# Side-chain swaps in a minibinder against an Acidimicrobiia protein

The target is an endonuclease/exonuclease/phosphatase domain-containing protein from an Acidimicrobiia bacterium.

Target sequence, possibly a single domain: MERLRVMTANLWADRVDAAGFAERVSHFDPDVVCTQELGGVAADRLAELYRFGEMNPATDFRGMGIALNRPAKVTTLELPHKGGLIALLDPTDWPMLSEPLEIVNLHFAAPAPRGVVRANIARRAQWKGFTDYLATAPEHPRLVVGDMNSTPVWLLYHRLTGRFEDAHRAVAKRFGRFPRRTWGPTPHWPRLLRIDHVFTDGVAVSDLWVVPIPGSDHSGIIFDVAD

Starting minibinder, 87 residues: NILKEFAELILEDKDEEASRKVAESLLSDPAFVKILRKHGDKNAPKPTKDELEYMKKFLERKAKDKNVSEEEKKIYRKLIKFIESKL

Predicted complex (target, then binder):
């Protein structure tokens, strides 16, 4: 059975080394690439590699994208502050799947620099918008990926794990490890925080890698979906 | 790089939970993050004396905070000694 490989990465807008990022993408050959803080140059590079998806690049933190190597319906999830993207992968075009799979790409508001109170209001509003969507969404297996701007001790993370499994933690536990951290202040720094996540409902992850993204202050997460 | 060594002191601690909480505390302070970004790149200049003293004062406040665990305080004290060695 063919594997389904997914990547999520915050690219730090125009700070990413777009050529280095594209080389990283080509090396791992993911079927789906979810991006946050997507800039125009990186979007152009992904469009050279992927025929399908939606690219909404921006010059600031608001850029988002889902690039795919097979057809999928991609829709916008309207949220306060920053919206998300949703891809629905149907077995007709995705033969490794036994049923439709939904992939949700999210980018929650950062806890700084706008201050803790303003950040909590924005994150709460995004969470409410997402839960409103879930309340009426079809029941499919679901991946929820992206930059949640939340470590495991923050309220938003606990809300997410109240509804979803943290696949990074689950895979790391299987190998007797702690999940690797994904963010540091500059691209060359050791990663200090884990704020990029892969959450699952009704689907499992078999393998997962945390990889550097040249020029970004985030590492990317690449993972294989289990049958 | 001086701030890379600083970060490695946080990451090498065997108490992963304490290490994570220390990192989260530092990175919740915008002025601290600004210093780390300004001086964290491979060829960045060393932090100024004023910047190092800001970092030290922040860490000293955390090392005395009653709501901070002893495991975290051990890390803060290591970081304070490191900053003092660079002043």
């Amino acid at each position: 059975m063919e594997r389904l490989r997914v990547m999520t990465a915050n690219l730090w807008a125009d700070r990413v080394d777009a050529a280095g990022f594209a080389e990283r993408v080509s090396h791992f050959d993911p079927d789906v690439v979810c991006t946050q803080e997507l800039g125009g140059v990186a979007a152009d590079r992904l469009a050279e590699l992927y025929r399908f998806g939606e690219m909404n690049p921006a010059t600031d933190f608001r850029g988002m994208g889902i690039a795919l190597n097979r057809p999928a319906k991609v829709t916008t999830l309207e949220l306060p502050h920053k919206g998300g993207l949703i891809a629905l992968l149907d077995p007709t075009d995705w033969p490794m799947l036994s049923e439709p799979l939904e992939i949700v790409n999210l980018h929650f508001a950062a806890p700084a620099p706008r201050g803790v109170v303003r950040a909590n209001i924005a994150r709460r509003a995004q969470w409410k918008g997402f839960t409103d969507y879930l309340a009426t969404a079809p029941e499919h297996p679901r991946l929820v990926v992206g930059d949640m701007n939340s470590t495991p001790v923050w309220l938003l993370y606990h809300r997410l794990t109240g509804r979803f499994e943290d696949a990074h933690r689950a895979v790391a536990k299987r190998f007797g490890r702690f999940p690797r951290r994904t963010w540091g202040p500059t691209p060359h720094w050791p990663r200090l925080l884990r704020i990029d996540h892969v959450f699952t409902d009704g689907v499992a992850v078999s393998d997962l890698w945390v990889v550097p993204i040249p020029g970004s202050d985030h590492s990317g997460i690449i993972f294989d979906v289990a049958d | 790089n001086i701030l890379k060594e600083f970060a490695e002191l946080i990451l090498e601690d065997k108490d992963e939970e304490a290490s994570r909480k220390v990192a989260e505390s530092l990175l919740s302070d915008p002025a601290f993050v600004k210093i780390l970004r300004k001086h964290g790149d491979k060829n960045a200049p060393k932090p100024t004396k004023d910047e190092l003293e800001y970092m030290k004062k922040f860490l000293e406040r955390k090392a005395k905070d009653k709501n901070v665990s002893e495991e975290e305080k051990k890390i803060y004290r290591k970081l304070i000694k490191f900053i003092e060695s660079k002043l």

The site is built from target loops, where hydrophobic W183, P185, W189, P190, L192 and L193 are accompanied by polar T151, R181 and T186. All structures and outcomes here are computational predictions, and none comes from an assay.

Each trial alters the reference, meaning the best design so far. Swaps are always in the binder, and the residues they contact belong to the target.

## Trial 1: K4L+R37Q

Binder K4 rests on P190, while R37 hydrogen-bonds to the P185 backbone and forms a salt bridge with D217. Together, the swaps are predicted to leave binding about as it is, so the reference stays. L4 adds contact with W189. Q37 keeps the hydrogen bond without the salt bridge, suggesting that the bridge is dispensable, although L4 could be compensating.

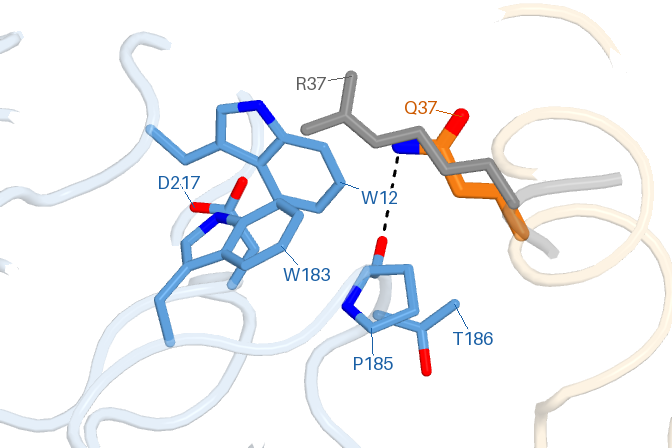
R37Q near target P185, T186 and D217, with the old side chain gray, the new one orange and target residues blue. Throughout, dashed lines are the polar contacts of just the one model drawn; the description keeps to bonds found in a majority of the models.

## Trial 2: L3T+S19A

Binder L3, in helix 1, lies against W189, and S19, in helix 2, hydrogen-bonds to R181. According to the model, the pair decreases binding. No reliable bound arrangement emerges. Reduced hydrophobic cover for the tryptophan or loss of the serine hydroxyl could be responsible.

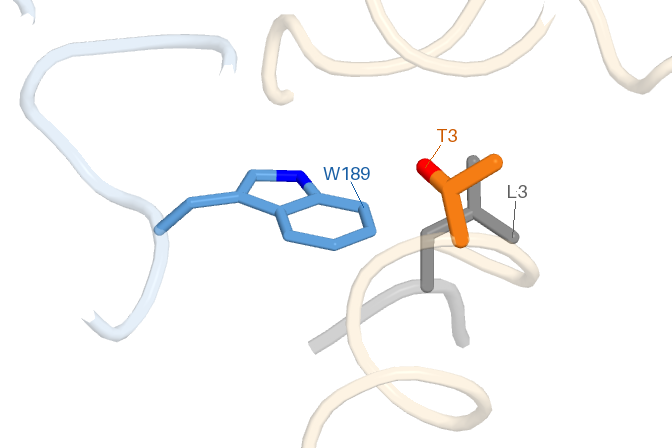
L3T beside target W189.

## Trial 3: K21R

Binder K21, in helix 2, has no consistent target contact. K21R is predicted to be roughly neutral and is not kept. Arginine only grazes V153, so exchanging positive side chains at this edge probably changes little.

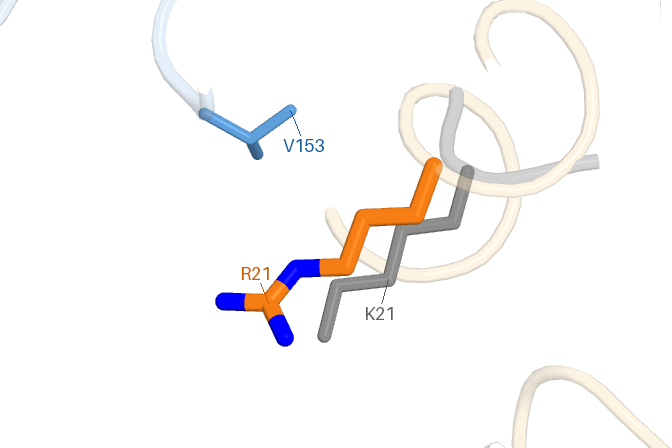
K21R beside target V153.

## Trial 4: R37Q+D41E

Binder R37 engages P185 and D217, while the loop residue D41 hydrogen-bonds to T186. We would expect this variant to bind more weakly than the reference. The model cannot place it reliably. Since R37Q is tolerated alongside K4L, suspicion falls on D41E, whose extra methylene may misalign the carboxylate.

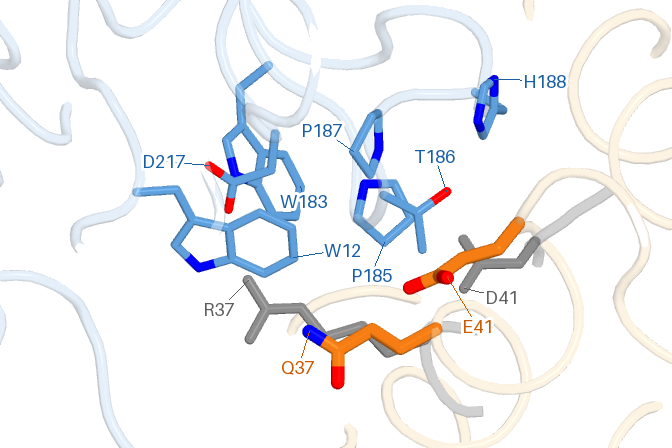
R37Q+D41E near target P185, T186 and D217.

## Trial 5: R37A

Binder R37, which reaches P185 and D217 from helix 3, now changes alone. R37A is predicted to weaken binding. Its contacts are uncertain, but alanine cannot donate the side-chain hydrogen bond that arginine and glutamine both offer P185, which may explain the loss.

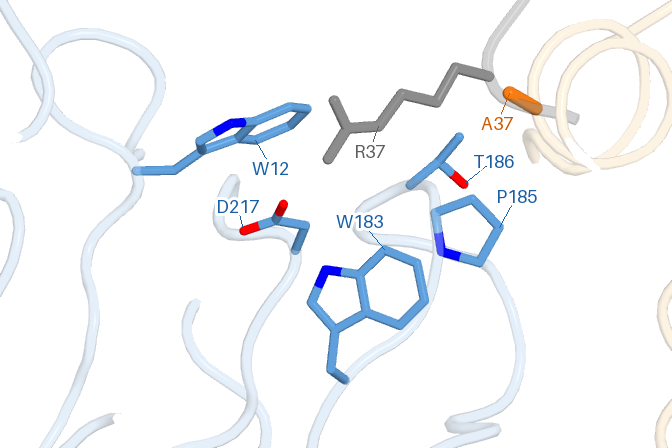
R37A near target W183, P185 and D217.

## Trial 6: E16Y+R20E

In binder helix 2, E16 touches F178 and forms a salt bridge with R181, while R20 skims P152, V153 and R181. In the model, the pair greatly increases binding, and it becomes the reference.

Y16 lies against F178 and R181 and hydrogen-bonds to the P179 backbone, while its own backbone bonds to R181. E20 meets T151. A broad aromatic surface and the removal of positive charge near R181 may both help, but the trial cannot separate them.

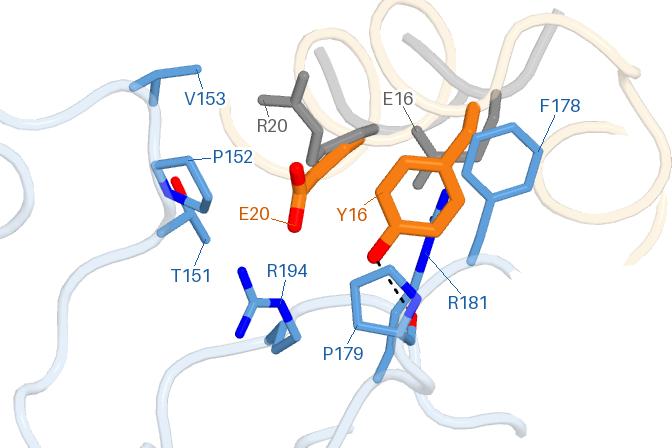
E16Y+R20E among target T151, F178, P179 and R181.

## Trial 7: S19D+R37M

Binder S19 hydrogen-bonds to R181, and R37 to the P185 backbone. The pair is computed to be unfavorable for binding. Both bonds disappear, leaving only glancing contacts. Methionine has no side-chain donor, and aspartate's complementary charge apparently does not ensure a fit with R181.

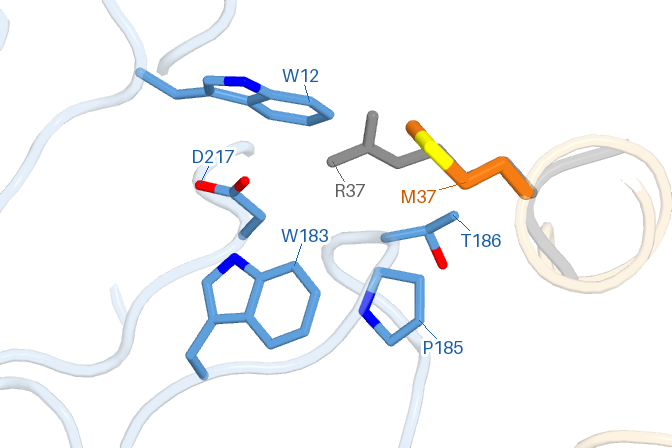
R37M near target P185, T186 and D217.

## Trial 8: V33L

Binder V33, in helix 3, makes no lasting contact with the target. Binding is expected to be stronger with V33L, which joins the reference. Leucine reaches P185, probably because its extra length closes a hydrophobic gap beside the proline ring.

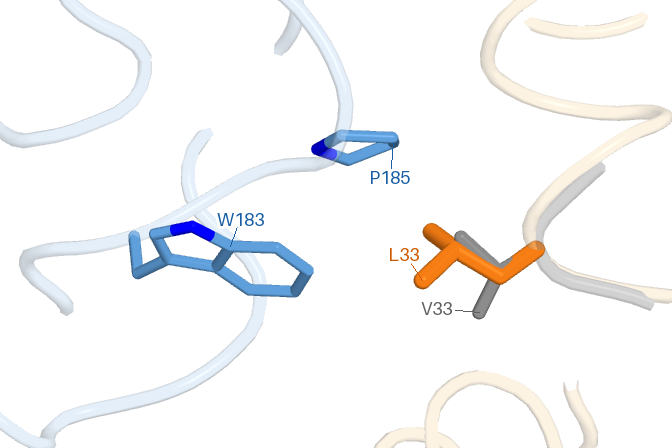
V33L beside target W183 and P185.

## Trial 9: L3I+Y16R

Binder L3 touches W189, and Y16 engages F178, P179 and R181. These swaps are predicted to weaken binding. I3 retains W189, but R16 brings positive charge close to target R181 and R194, and binder E20 loses its hydrogen bond to the R194 backbone. Repulsion is a plausible cause, though isoleucine may contribute.

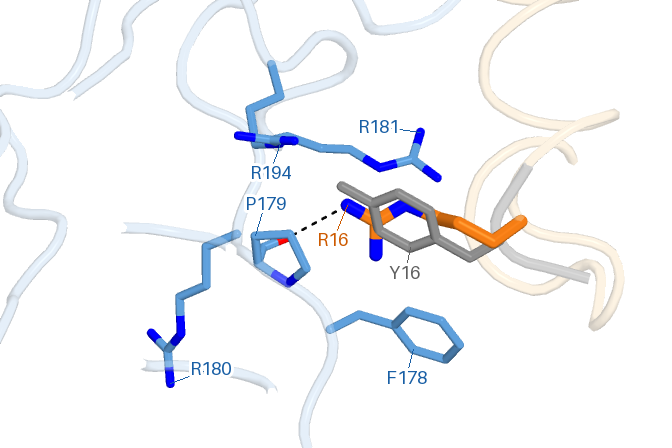
Y16R near target F178, R181 and R194.

## Trial 10: L11F+L36W

Binder L11, in helix 1, contacts R181, P190 and L192, while L36, in helix 3, contacts P185 and W189. According to the model, the pair sharply decreases binding. F11 loses P190, and both W36 and binder L3 lose W189. The larger rings probably disrupt a close fit around this loop, although neither can be blamed alone.

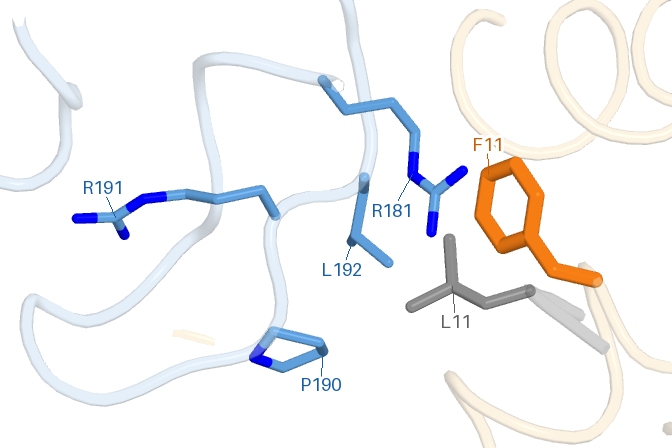
L11F among target R181, P190 and L192.

## Trial 11: N1K+L3V

Binder N1 has no stable target partner, whereas L3 leans on W189. The pair is predicted to be unfavorable. K1 finds no partner either, V3 still meets W189, and binder A23 loses L192. Threonine, isoleucine and valine all branch at the beta carbon and may suit this helix less than leucine, but none is tested alone.

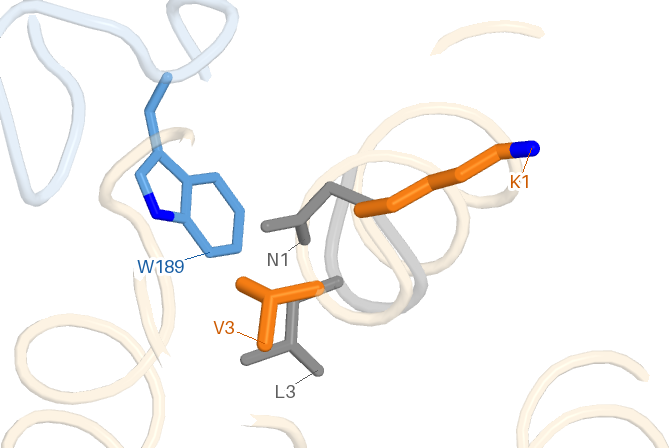
N1K+L3V with target W189.

## Trial 12: E24A+L36F

Binder E24 hydrogen-bonds to T151 and W154 and touches V153 and L193, while L36 sits against P185 and W189. We would expect binding on par with that of the reference, which stays. A24 keeps only a nonpolar contact with W154, while F36 retains leucine's partners and adds L192. The added packing may offset the lost bonds.

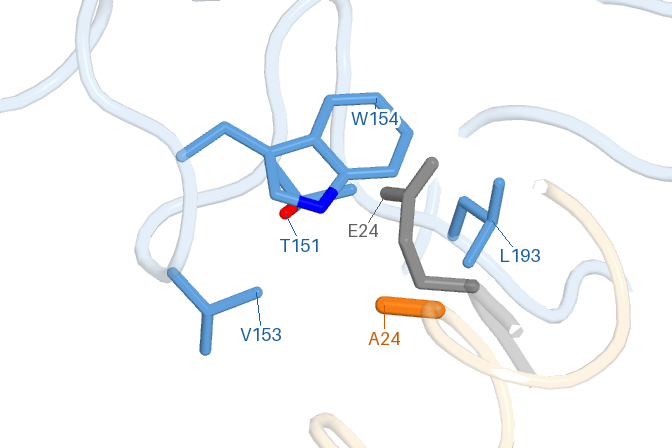
E24A among target T151, V153, W154 and L193.

## Trial 13: L27V+K42P

Binder L27, in helix 2, nestles against W183, L192 and L193, while the loop residue K42 has no regular contact. The swaps are predicted to strengthen binding greatly, and both enter the reference. V27 keeps W183 and L193, and P42 meets H188. Proline may stiffen the loop and valine may ease crowding, but their shares are unresolved.

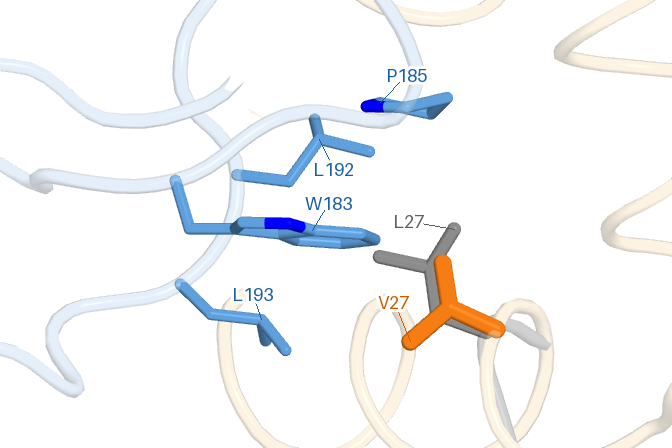
L27V among target W183, L192 and L193.

## Trial 14: L11R+Y16W

Binder L11 now touches R181 and L192, and Y16 contacts F178 and hydrogen-bonds with P179 and R181. Modelled binding falls steeply with this pair. R11 trades its partners for P190, while W16 touches F178 and R181 without the hydrogen bonds. Those losses, or added positive charge near R181, could explain the drop.

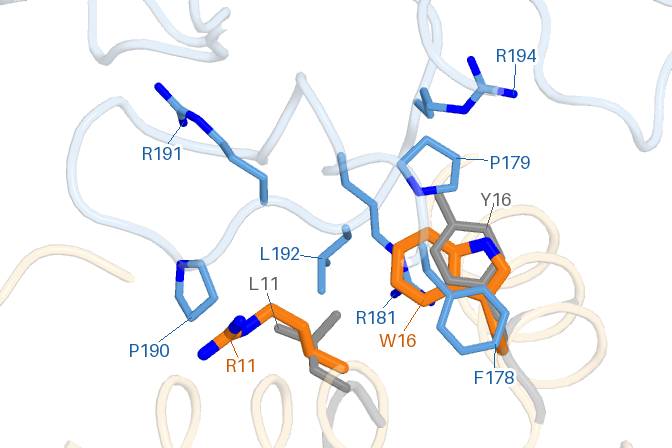
L11R+Y16W near target F178, P179, R181, P190 and L192.

## Trial 15: K21L+P42V

Binder K21 brushes V153, and P42 rests against H188. The pair is computed to be unfavorable. L21 makes fuller contact with V153, but V42 scarcely reaches H188. Losing proline's contact and rigidity may outweigh any gain from leucine.

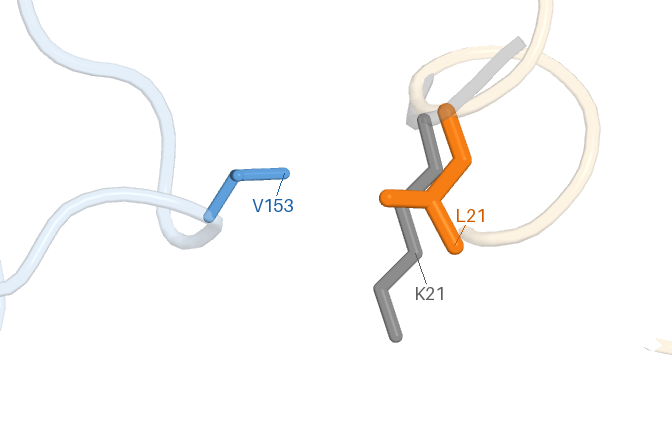
K21L beside target V153.

## Trial 16: E20L

Binder E20 contacts T151 and R181 and hydrogen-bonds to the R194 backbone. E20L is expected to bind more weakly than the reference. Leucine instead touches P152 and L193, and binder Y16 loses its hold on R181. The carboxylate therefore seems to organize this polar patch in a way leucine cannot.

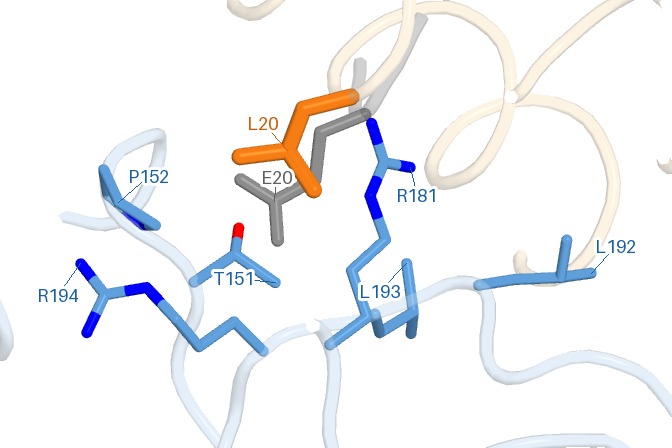
E20L among target T151, P152, R181, L193 and R194.

## The design with E16Y+R20E+L27V+V33L+K42P

The best design overall comes from trial 13 and is predicted to bind far more strongly than the start, with a confidently modelled interface.

Final sequence: NILKEFAELILEDKDYEASEKVAESLVSDPAFLKILRKHGDPNAPKPTKDELEYMKKFLERKAKDKNVSEEEKKIYRKLIKFIESKL

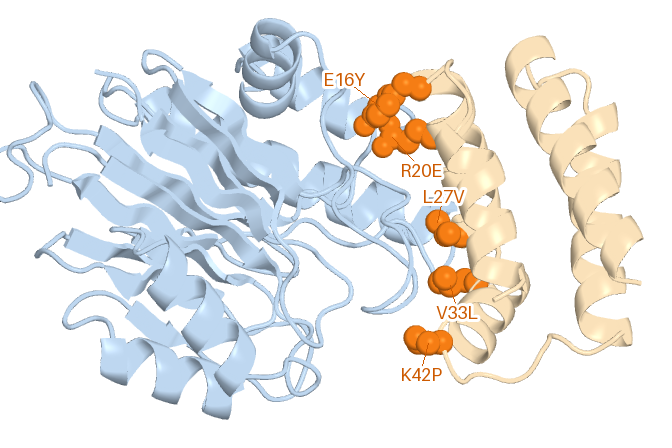
The final complex, with the target pale blue, the binder pale orange and side chains that differ from the start as orange spheres.

## What the target wants from a binder

The predictions favor modestly sized hydrophobic side chains against the target stretch from W183 to L193: binder L3, A7, L11, A23, V27, L33 and L36, with P42 against H188. Around target R181, they favor tyrosine at binder position 16, serine at 19 and glutamate at 20. Position 37 appears to need a hydrogen-bond donor for the P185 backbone, and position 41 a short acidic side chain for T186. Binder E24 bonds to T151 and W154, though its loss is tolerated alongside L36F.

Single swaps support the choices at positions 20, 33 and 37, while the rest rely on paired swaps or contacts alone. With that caution, the predictions argue against positive charge at binder position 11 or 16, beta branching at 3, large rings at 11 and 36 together, and nonpolar replacements at 20 or 37.